Biochemist: A phenylalanine in a loop, just after a lysine and a proline, marks this site on sporulation initiation phosphotransferase F from Bacteroidota. Beside it lies a helix bearing both aliphatic and charged side chains.

The target sequence is MPKIKILYIDDEDINLRLFKINLEKKYQIFTAQNGVQGLEILAQESDIQIVVSDMRMPYMNGEEFISKAKEIYPNIVYYILSGFDITDKIQEFIEKGTIKKHFRKPFNLKEIGLELEKAVSH

The starting design, a 68-residue minibinder, is SEEEERINREIEREMMRFVMELGEKYSGPEDKERLERELDYVALVAAESLPEPFARRVGEFVEEVIAQ

Folding the sequences together gives this model.
């Protein structure tokens, strides 16, 4: 079977590199540094199944990006990375099914990898 | 496992490479605070993402680069 395609969006270069190293053996990883680049990649790669987005990014934050992307690509599974303070907006996204789950920062490669394994087994 | 250790070594190596890249990018005296902030973030990610002794070695390398 072809590898499942995942888009990861984070403005921190080290996080993009580590996500890719940790997961690229099992998944096809696309990376973007902001929400605008993320939307461009989604338009180019029609079979991306999972999106993981950082919350705080320049130009278009993760909240805005996921709202726009979900409207266009409702069947993609979305996740958000957030700092220690979980906002009412993230809770609302989970309750509405806009995102499946959020992950805390600092970046935790093991937690993310385990959740993605769960998401693709169903 | 052997696969987990291989991945951890690769992550450690990439983090150390990135630390060197940051030191080169932010090499001027006006960049010192920014360099330290960026390097402290790398050490934090290592502590969260890698088991010992990998996390400690990355942290030690970050301190060496900051001390320059």
């Amino acid at each position: 079977m072809p590898k499942i395609k995942i888009l990861y969006i984070d403005d921190e270069d080290i996080n993009l590199r580590l996500f890719k190293i940790n997961l690229e053996k099992k998944y096809q990883i696309f990376t973007a540094q902001n929400g605008v680049q993320g939307l461009e990649i989604l338009a180019q790669e029609s079979d991306i199944q999972i999106v993981v987005s950082d919350m705080r990014m320049p130009y278009m934050n993760g909240e805005e990006f996921i709202s726009k992307a979900k409207e266009i690509y409702p069947n993609i599974v979305y996740y958000i990375l957030s700092g220690f303070d979980i906002t009412d907006k993230i809770q609302e996204f989970i309750e509405k099914g806009t995102i499946k789950k959020h992950f805390r920062k600092p970046f935790n490669l093991k937690e993310i990898g385990l959740e993605l394994e769960k998401a693709v087994s169903h | 496992s052997e696969e987990e250790e291989r991945i951890n070594r690769e992550i450690e190596r990439e983090m150390m490479r990135f630390v060197m890249e940051l030191g080169e990018k932010y090499s001027g005296p006006e960049d010192k605070e920014r360099l330290e902030r960026e390097l402290d973030y790398v050490a934090l990610v290592a502590a969260e993402s890698l088991p010992e002794p990998f996390a400690r070695r990355v942290g030690e390398f970050v301190e060496e680069v900051i001390a320059q």

Structural biologist: The binder meets the site with its first two helices. All the structures and binding effects I describe are computed by a prediction model, and none is measured at the bench.

Biochemist: The opening round is E3H, in the binder's first helix. What does that substitution do?

Structural biologist: E3 forms a salt bridge with target K25. Replacing it is predicted to be very helpful, and this variant becomes the reference, the best design so far and the base for the next substitution. H3 has no steady target contact, but the binder shifts: its E14 now pairs with target K25, and its F18 and Y41 reach target L18. The gain may come from this new seating, which also moves binder R6 away from the like charge of K25.

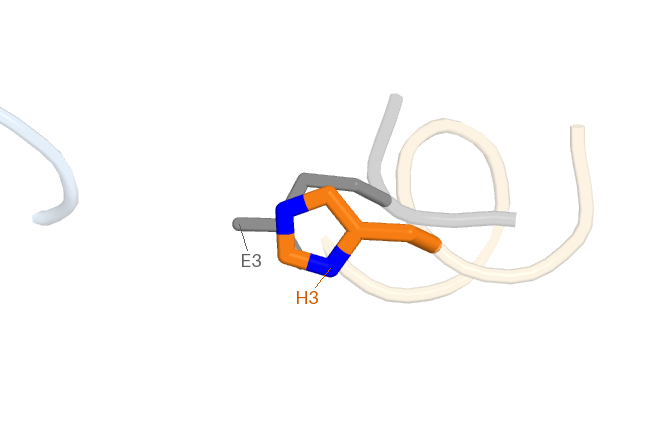
E3H, with the old binder laid onto the new pose, the old side chain gray and the new one orange; target residues, blue in close-ups, are too distant to be drawn here. Throughout, dashed lines are the polar contacts of just the one model drawn; a bond that most other predictions lack is treated as absent in the text.

Biochemist: What about E14D, in the same helix?

Structural biologist: E14 rests on target I21 and pairs with K25, near the like charge of E24. The substitution is predicted to be helpful, so the reference is now E3H+E14D. D14 has the same partners. It may hold its charge in a better spot between them, but the contacts do not explain the gain.

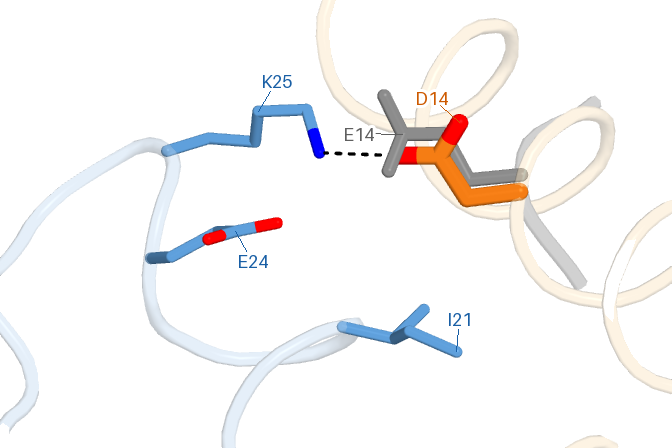
E14D, with target I21, E24 and K25.

Biochemist: And its neighbor, with M15L?

Structural biologist: M15 only grazes target L18, I21 and N22. Leucine is predicted to be harmless, with no real gain, and the reference stands. L15 settles against target I21, so one hydrophobic side chain seems to serve about as well as the other.

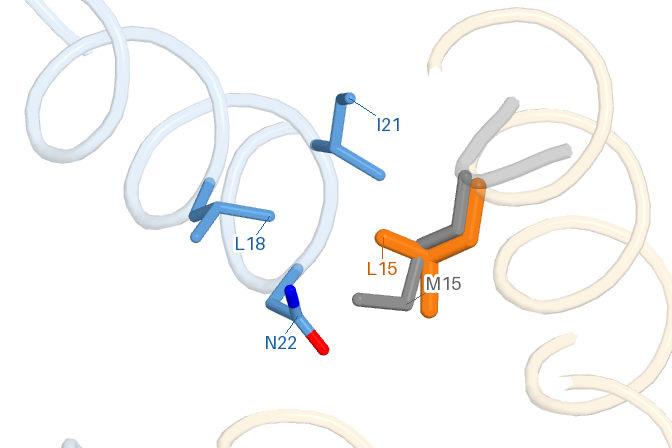
M15L, with target L18, I21 and N22.

Biochemist: How does F18I fare, a turn further along?

Structural biologist: Binder F18 spans I14, R17, L18 and I21 on the target helix. This change is predicted to be harmful and is dropped. I18 retains only target R17, and binder D14 loses its salt bridge to K25, although binder E10 gains one. Isoleucine branches close to the backbone, which probably makes it a poor shape for covering this patch.

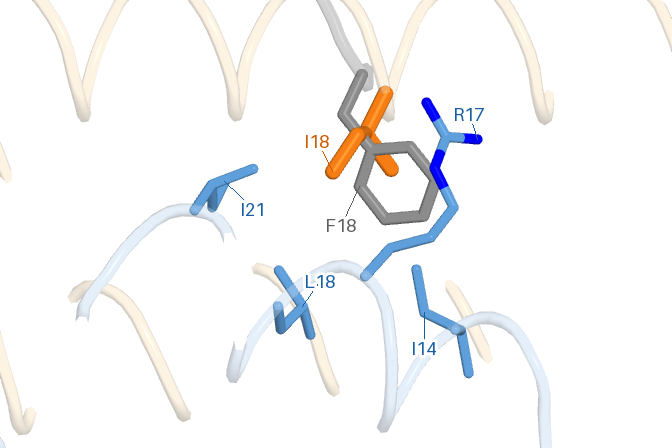
F18I, with target I14, R17, L18 and I21.

Biochemist: What happens with D14Y?

Structural biologist: D14 lies on target I21 and pairs with K25. Tyrosine is predicted to be harmful, so aspartate stays. Y14 touches target N22 instead, while the start of the binder's first helix trades contacts with target K25 for K110 and E117. A bulky, neutral ring cannot make the salt bridge, and that may alter how the helix lies.

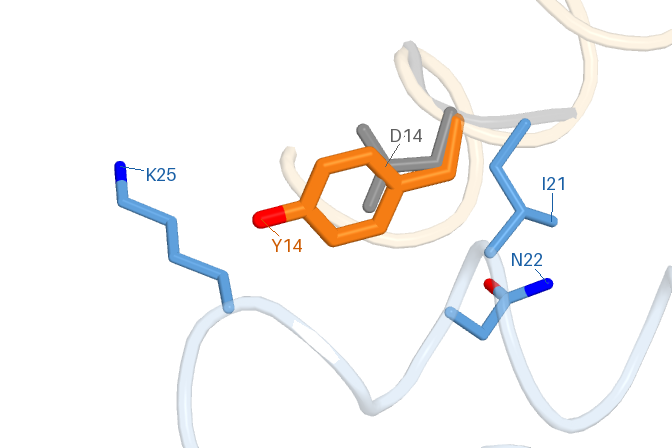
D14Y, with the old binder laid onto the new pose, beside target I21, N22 and K25.

Biochemist: And F18W?

Structural biologist: F18 covers target I14, R17, L18 and I21. Tryptophan is predicted to be very harmful, and the reference is unchanged. The binder can no longer be placed with confidence, so there are no new contacts to interpret. The double ring may simply be too large for the space between the helices.

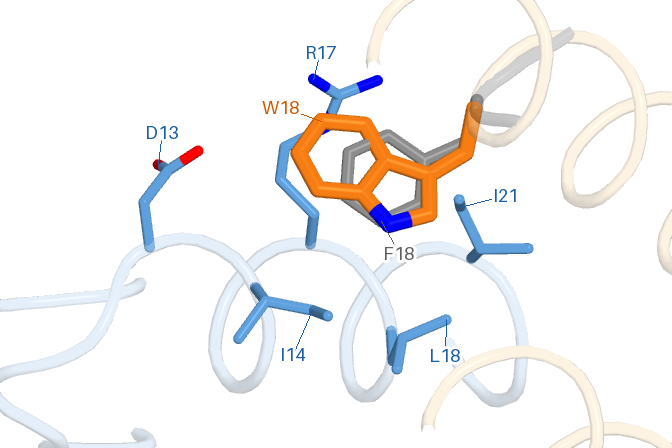
F18W, with the variant laid onto the earlier design's pose, beside target D13, I14, R17, L18 and I21.

Biochemist: Over in the binder's second helix, what does S49L do?

Structural biologist: S49 hydrogen-bonds to the backbone of target F107, that loop phenylalanine, and of L109, against which it also packs. The substitution is predicted to be very harmful and is not kept. L49 touches target N22 and L109, but the hydrogen bonds vanish, and binder V45 and E48 lose hold of target F107 and P106, respectively. Leucine likely covers backbone groups that need a polar partner.

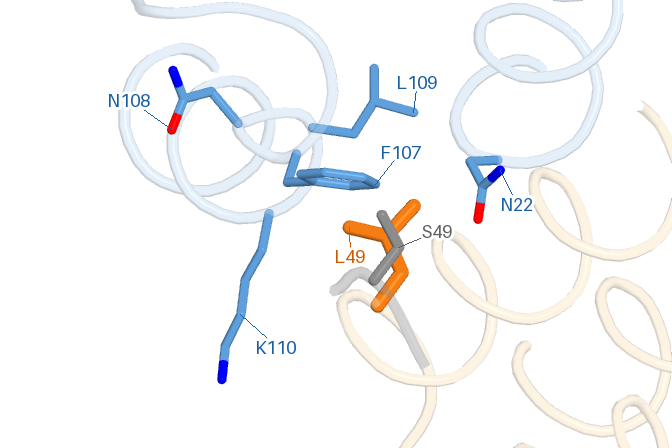
S49L, with target N22, F107, N108, L109 and K110.

Biochemist: Back in the first helix, how about F18L?

Structural biologist: F18 still lies across target I14, R17, L18 and I21. Leucine here is predicted to be harmless, though no improvement, so the reference keeps phenylalanine. The new side chain reaches all the same residues, which suggests that an aromatic ring is dispensable. Leucine branches further from the backbone than isoleucine, perhaps explaining why the isomers differ.

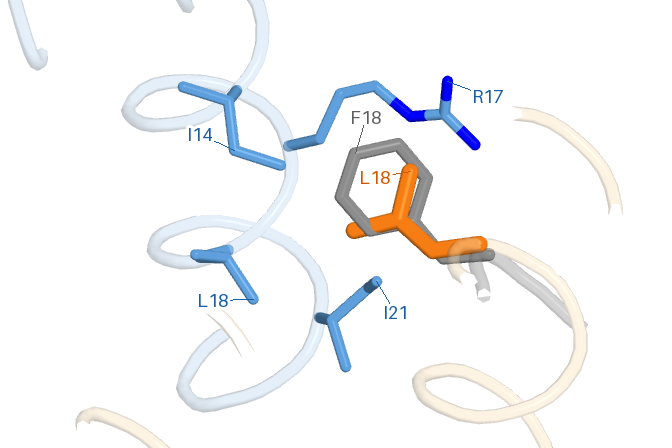
F18L, with target I14, R17, L18 and I21.

Biochemist: What comes of the round with S49N?

Structural biologist: S49 bonds to the backbone of target F107 and L109. Asparagine is predicted to be helpful, making E3H+E14D+S49N the reference. N49 preserves those hydrogen bonds and packs against F107 as well as L109, while binder E48 gains a hydrogen bond to target N108. Asparagine is about the size of leucine, so its polar amide is the likely difference: it fills the space and still satisfies the backbone.

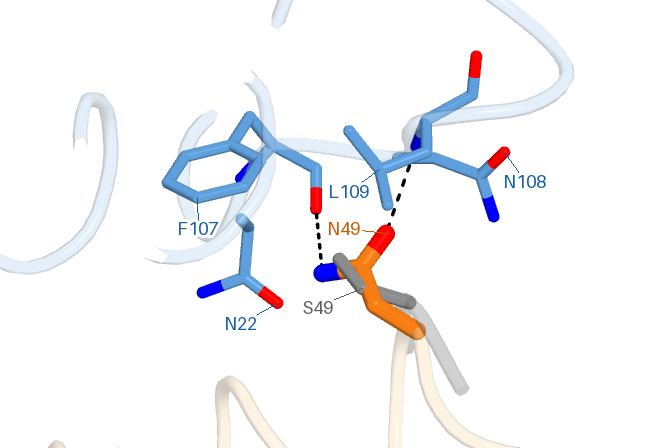
S49N, with target N22, F107, N108 and L109.

Biochemist: On that reference, what does M15V do?

Structural biologist: M15 again just brushes target L18, I21 and N22. The swap is predicted to be harmless, but brings no advantage and is not carried forward. V15 makes only glancing contact with target I21. Taken with M15L, this suggests the position contributes little to the interface.

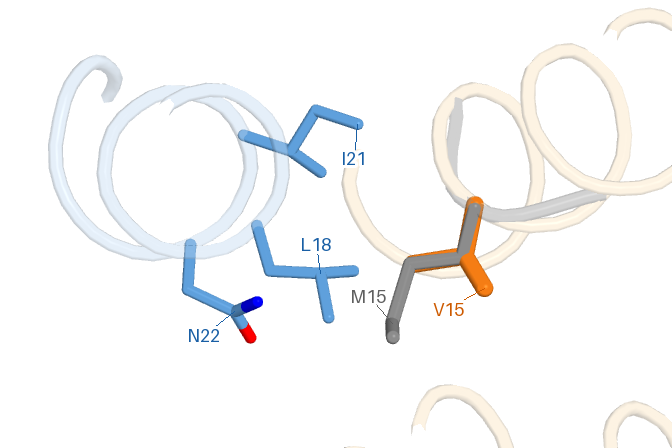
M15V, with target L18, I21 and N22.

Biochemist: And V42F, in the second helix?

Structural biologist: V42 sits against target L18. Phenylalanine is predicted to be very harmful, so valine remains. No reliable arrangement of the complex emerges. My inference is that the chains approach too closely here to admit a ring.

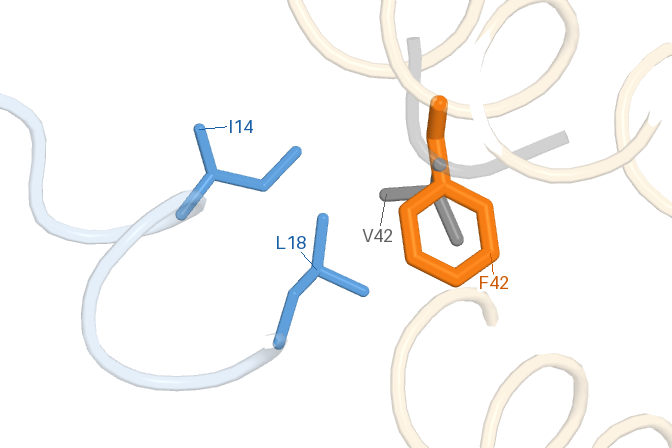
V42F, with target I14 and L18.

Biochemist: D14K reverses a charge. What follows?

Structural biologist: D14 touches target I21, attracted by K25 and close to the like charge of E24. The reversal is predicted to be harmless, about level with the reference, which stays. K14 keeps the I21 contact and forms a salt bridge with E24 instead. Because the target offers both charges side by side, either sign can apparently find a partner. Lysine is long, so shortness alone cannot explain aspartate's advantage over glutamate.

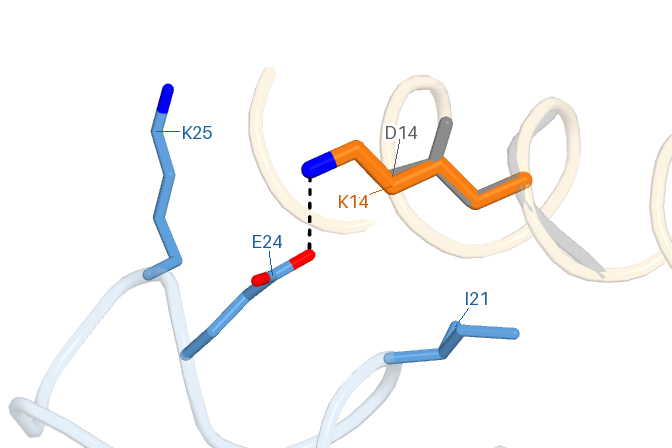
D14K, with target I21, E24 and K25.

Biochemist: How does V42W turn out?

Structural biologist: V42's partner is target L18. This substitution is predicted to be very harmful and is discarded. W42 lands on target I14 and the binder shifts, with its I7 and E10 leaving target K25 and its I11 leaving N22. Other contacts form, including a salt bridge from binder D14 to target R17, but they apparently do not compensate. As with V42F, crowding is the likely cause.

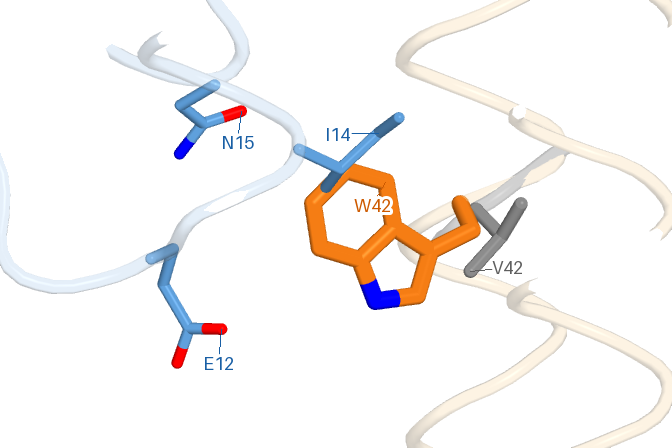
V42W, with the old binder laid onto the new pose, beside target E12, I14 and N15.

Biochemist: What about F18E?

Structural biologist: F18 contacts target R17 along with the hydrophobic I14, L18 and I21. Glutamate is predicted to be harmless, without displacing the reference. E18 packs against target R17 and I21 and forms a salt bridge with R17, while binder M15 and L22 pick up target L18 and I14. Binder D14 and E21 lose their salt bridges, and E10 gains one with target K25. The new pairings and the neighbors' packing plausibly offset the missing ring.

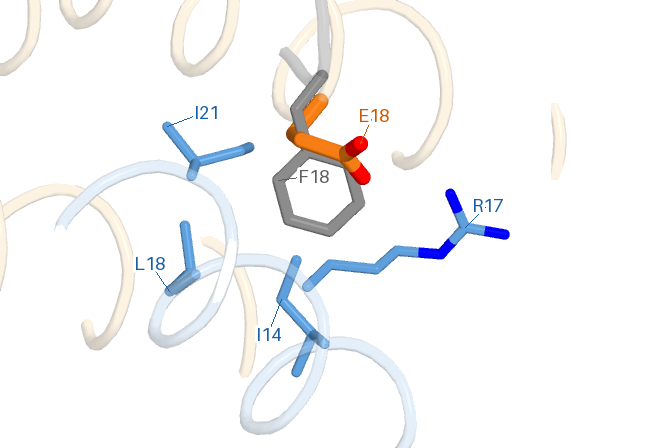
F18E, with target I14, R17, L18 and I21.

Biochemist: And I7E, near the start of the first helix?

Structural biologist: I7 leans on target K25. The change is predicted to be harmless, and with nothing gained, isoleucine stays. E7 still lies along K25 and adds a salt bridge to target K26. Such a pair at the rim may be worth little because water competes for both charges.

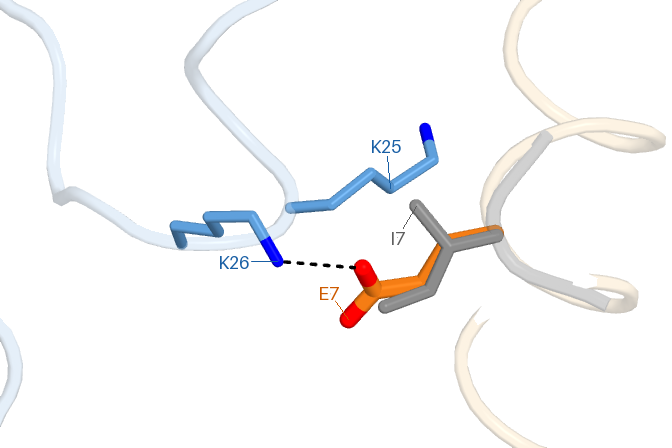
I7E, with target K25 and K26.

Biochemist: What does F18L do now that the binder carries N49?

Structural biologist: F18 has its usual partners, target I14, R17, L18 and I21. Once more leucine is predicted to be harmless, and the reference holds. It covers the same residues, although binder Y41 loses contact with target I14. Tolerance for leucine thus seems independent of whether binder position 49 is serine or asparagine.

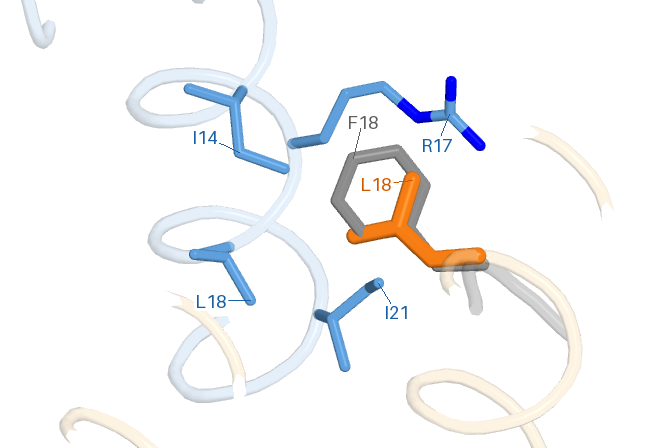
F18L in the binder carrying N49, with target I14, R17, L18 and I21.

Biochemist: Which design is best overall?

Structural biologist: E3H+E14D+S49N, which is predicted to be far better than the start and has a confidently modelled interface.

Its sequence is SEHEERINREIERDMMRFVMELGEKYSGPEDKERLERELDYVALVAAENLPEPFARRVGEFVEEVIAQ

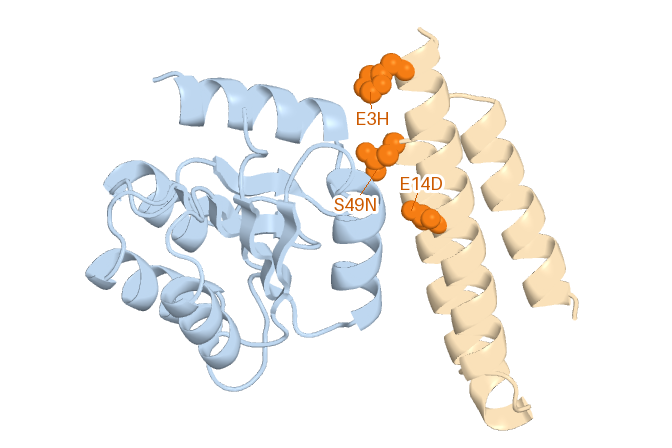
The whole final complex, with the target pale blue, the binder pale orange and the side chains that differ from the start as orange spheres.

Biochemist: So what does this target want from a binder?

Structural biologist: On the binder's first helix, the predictions favor histidine over glutamate at position 3, apparently for the pose that results. Position 14 does best with aspartate or lysine, lying on target I21 and pairing with K25 or E24; glutamate and tyrosine do less well. Position 18 suits phenylalanine or leucine across target I14, R17, L18 and I21, or glutamate paired with R17, while isoleucine and especially tryptophan are disfavored. Positions 7 and 15 tolerate the substitutions tried.

On the second helix, they favor a compact valine at position 42 against target L18, and argue strongly against large rings there. Position 49 calls for a polar side chain that bonds to the backbone of target F107 and L109, with asparagine ahead of serine and leucine far behind. Binder Y41, L44, V45 and E48 complete the modelled surface over target L18 and the loop from P106 to N108, though no substitution tests them directly.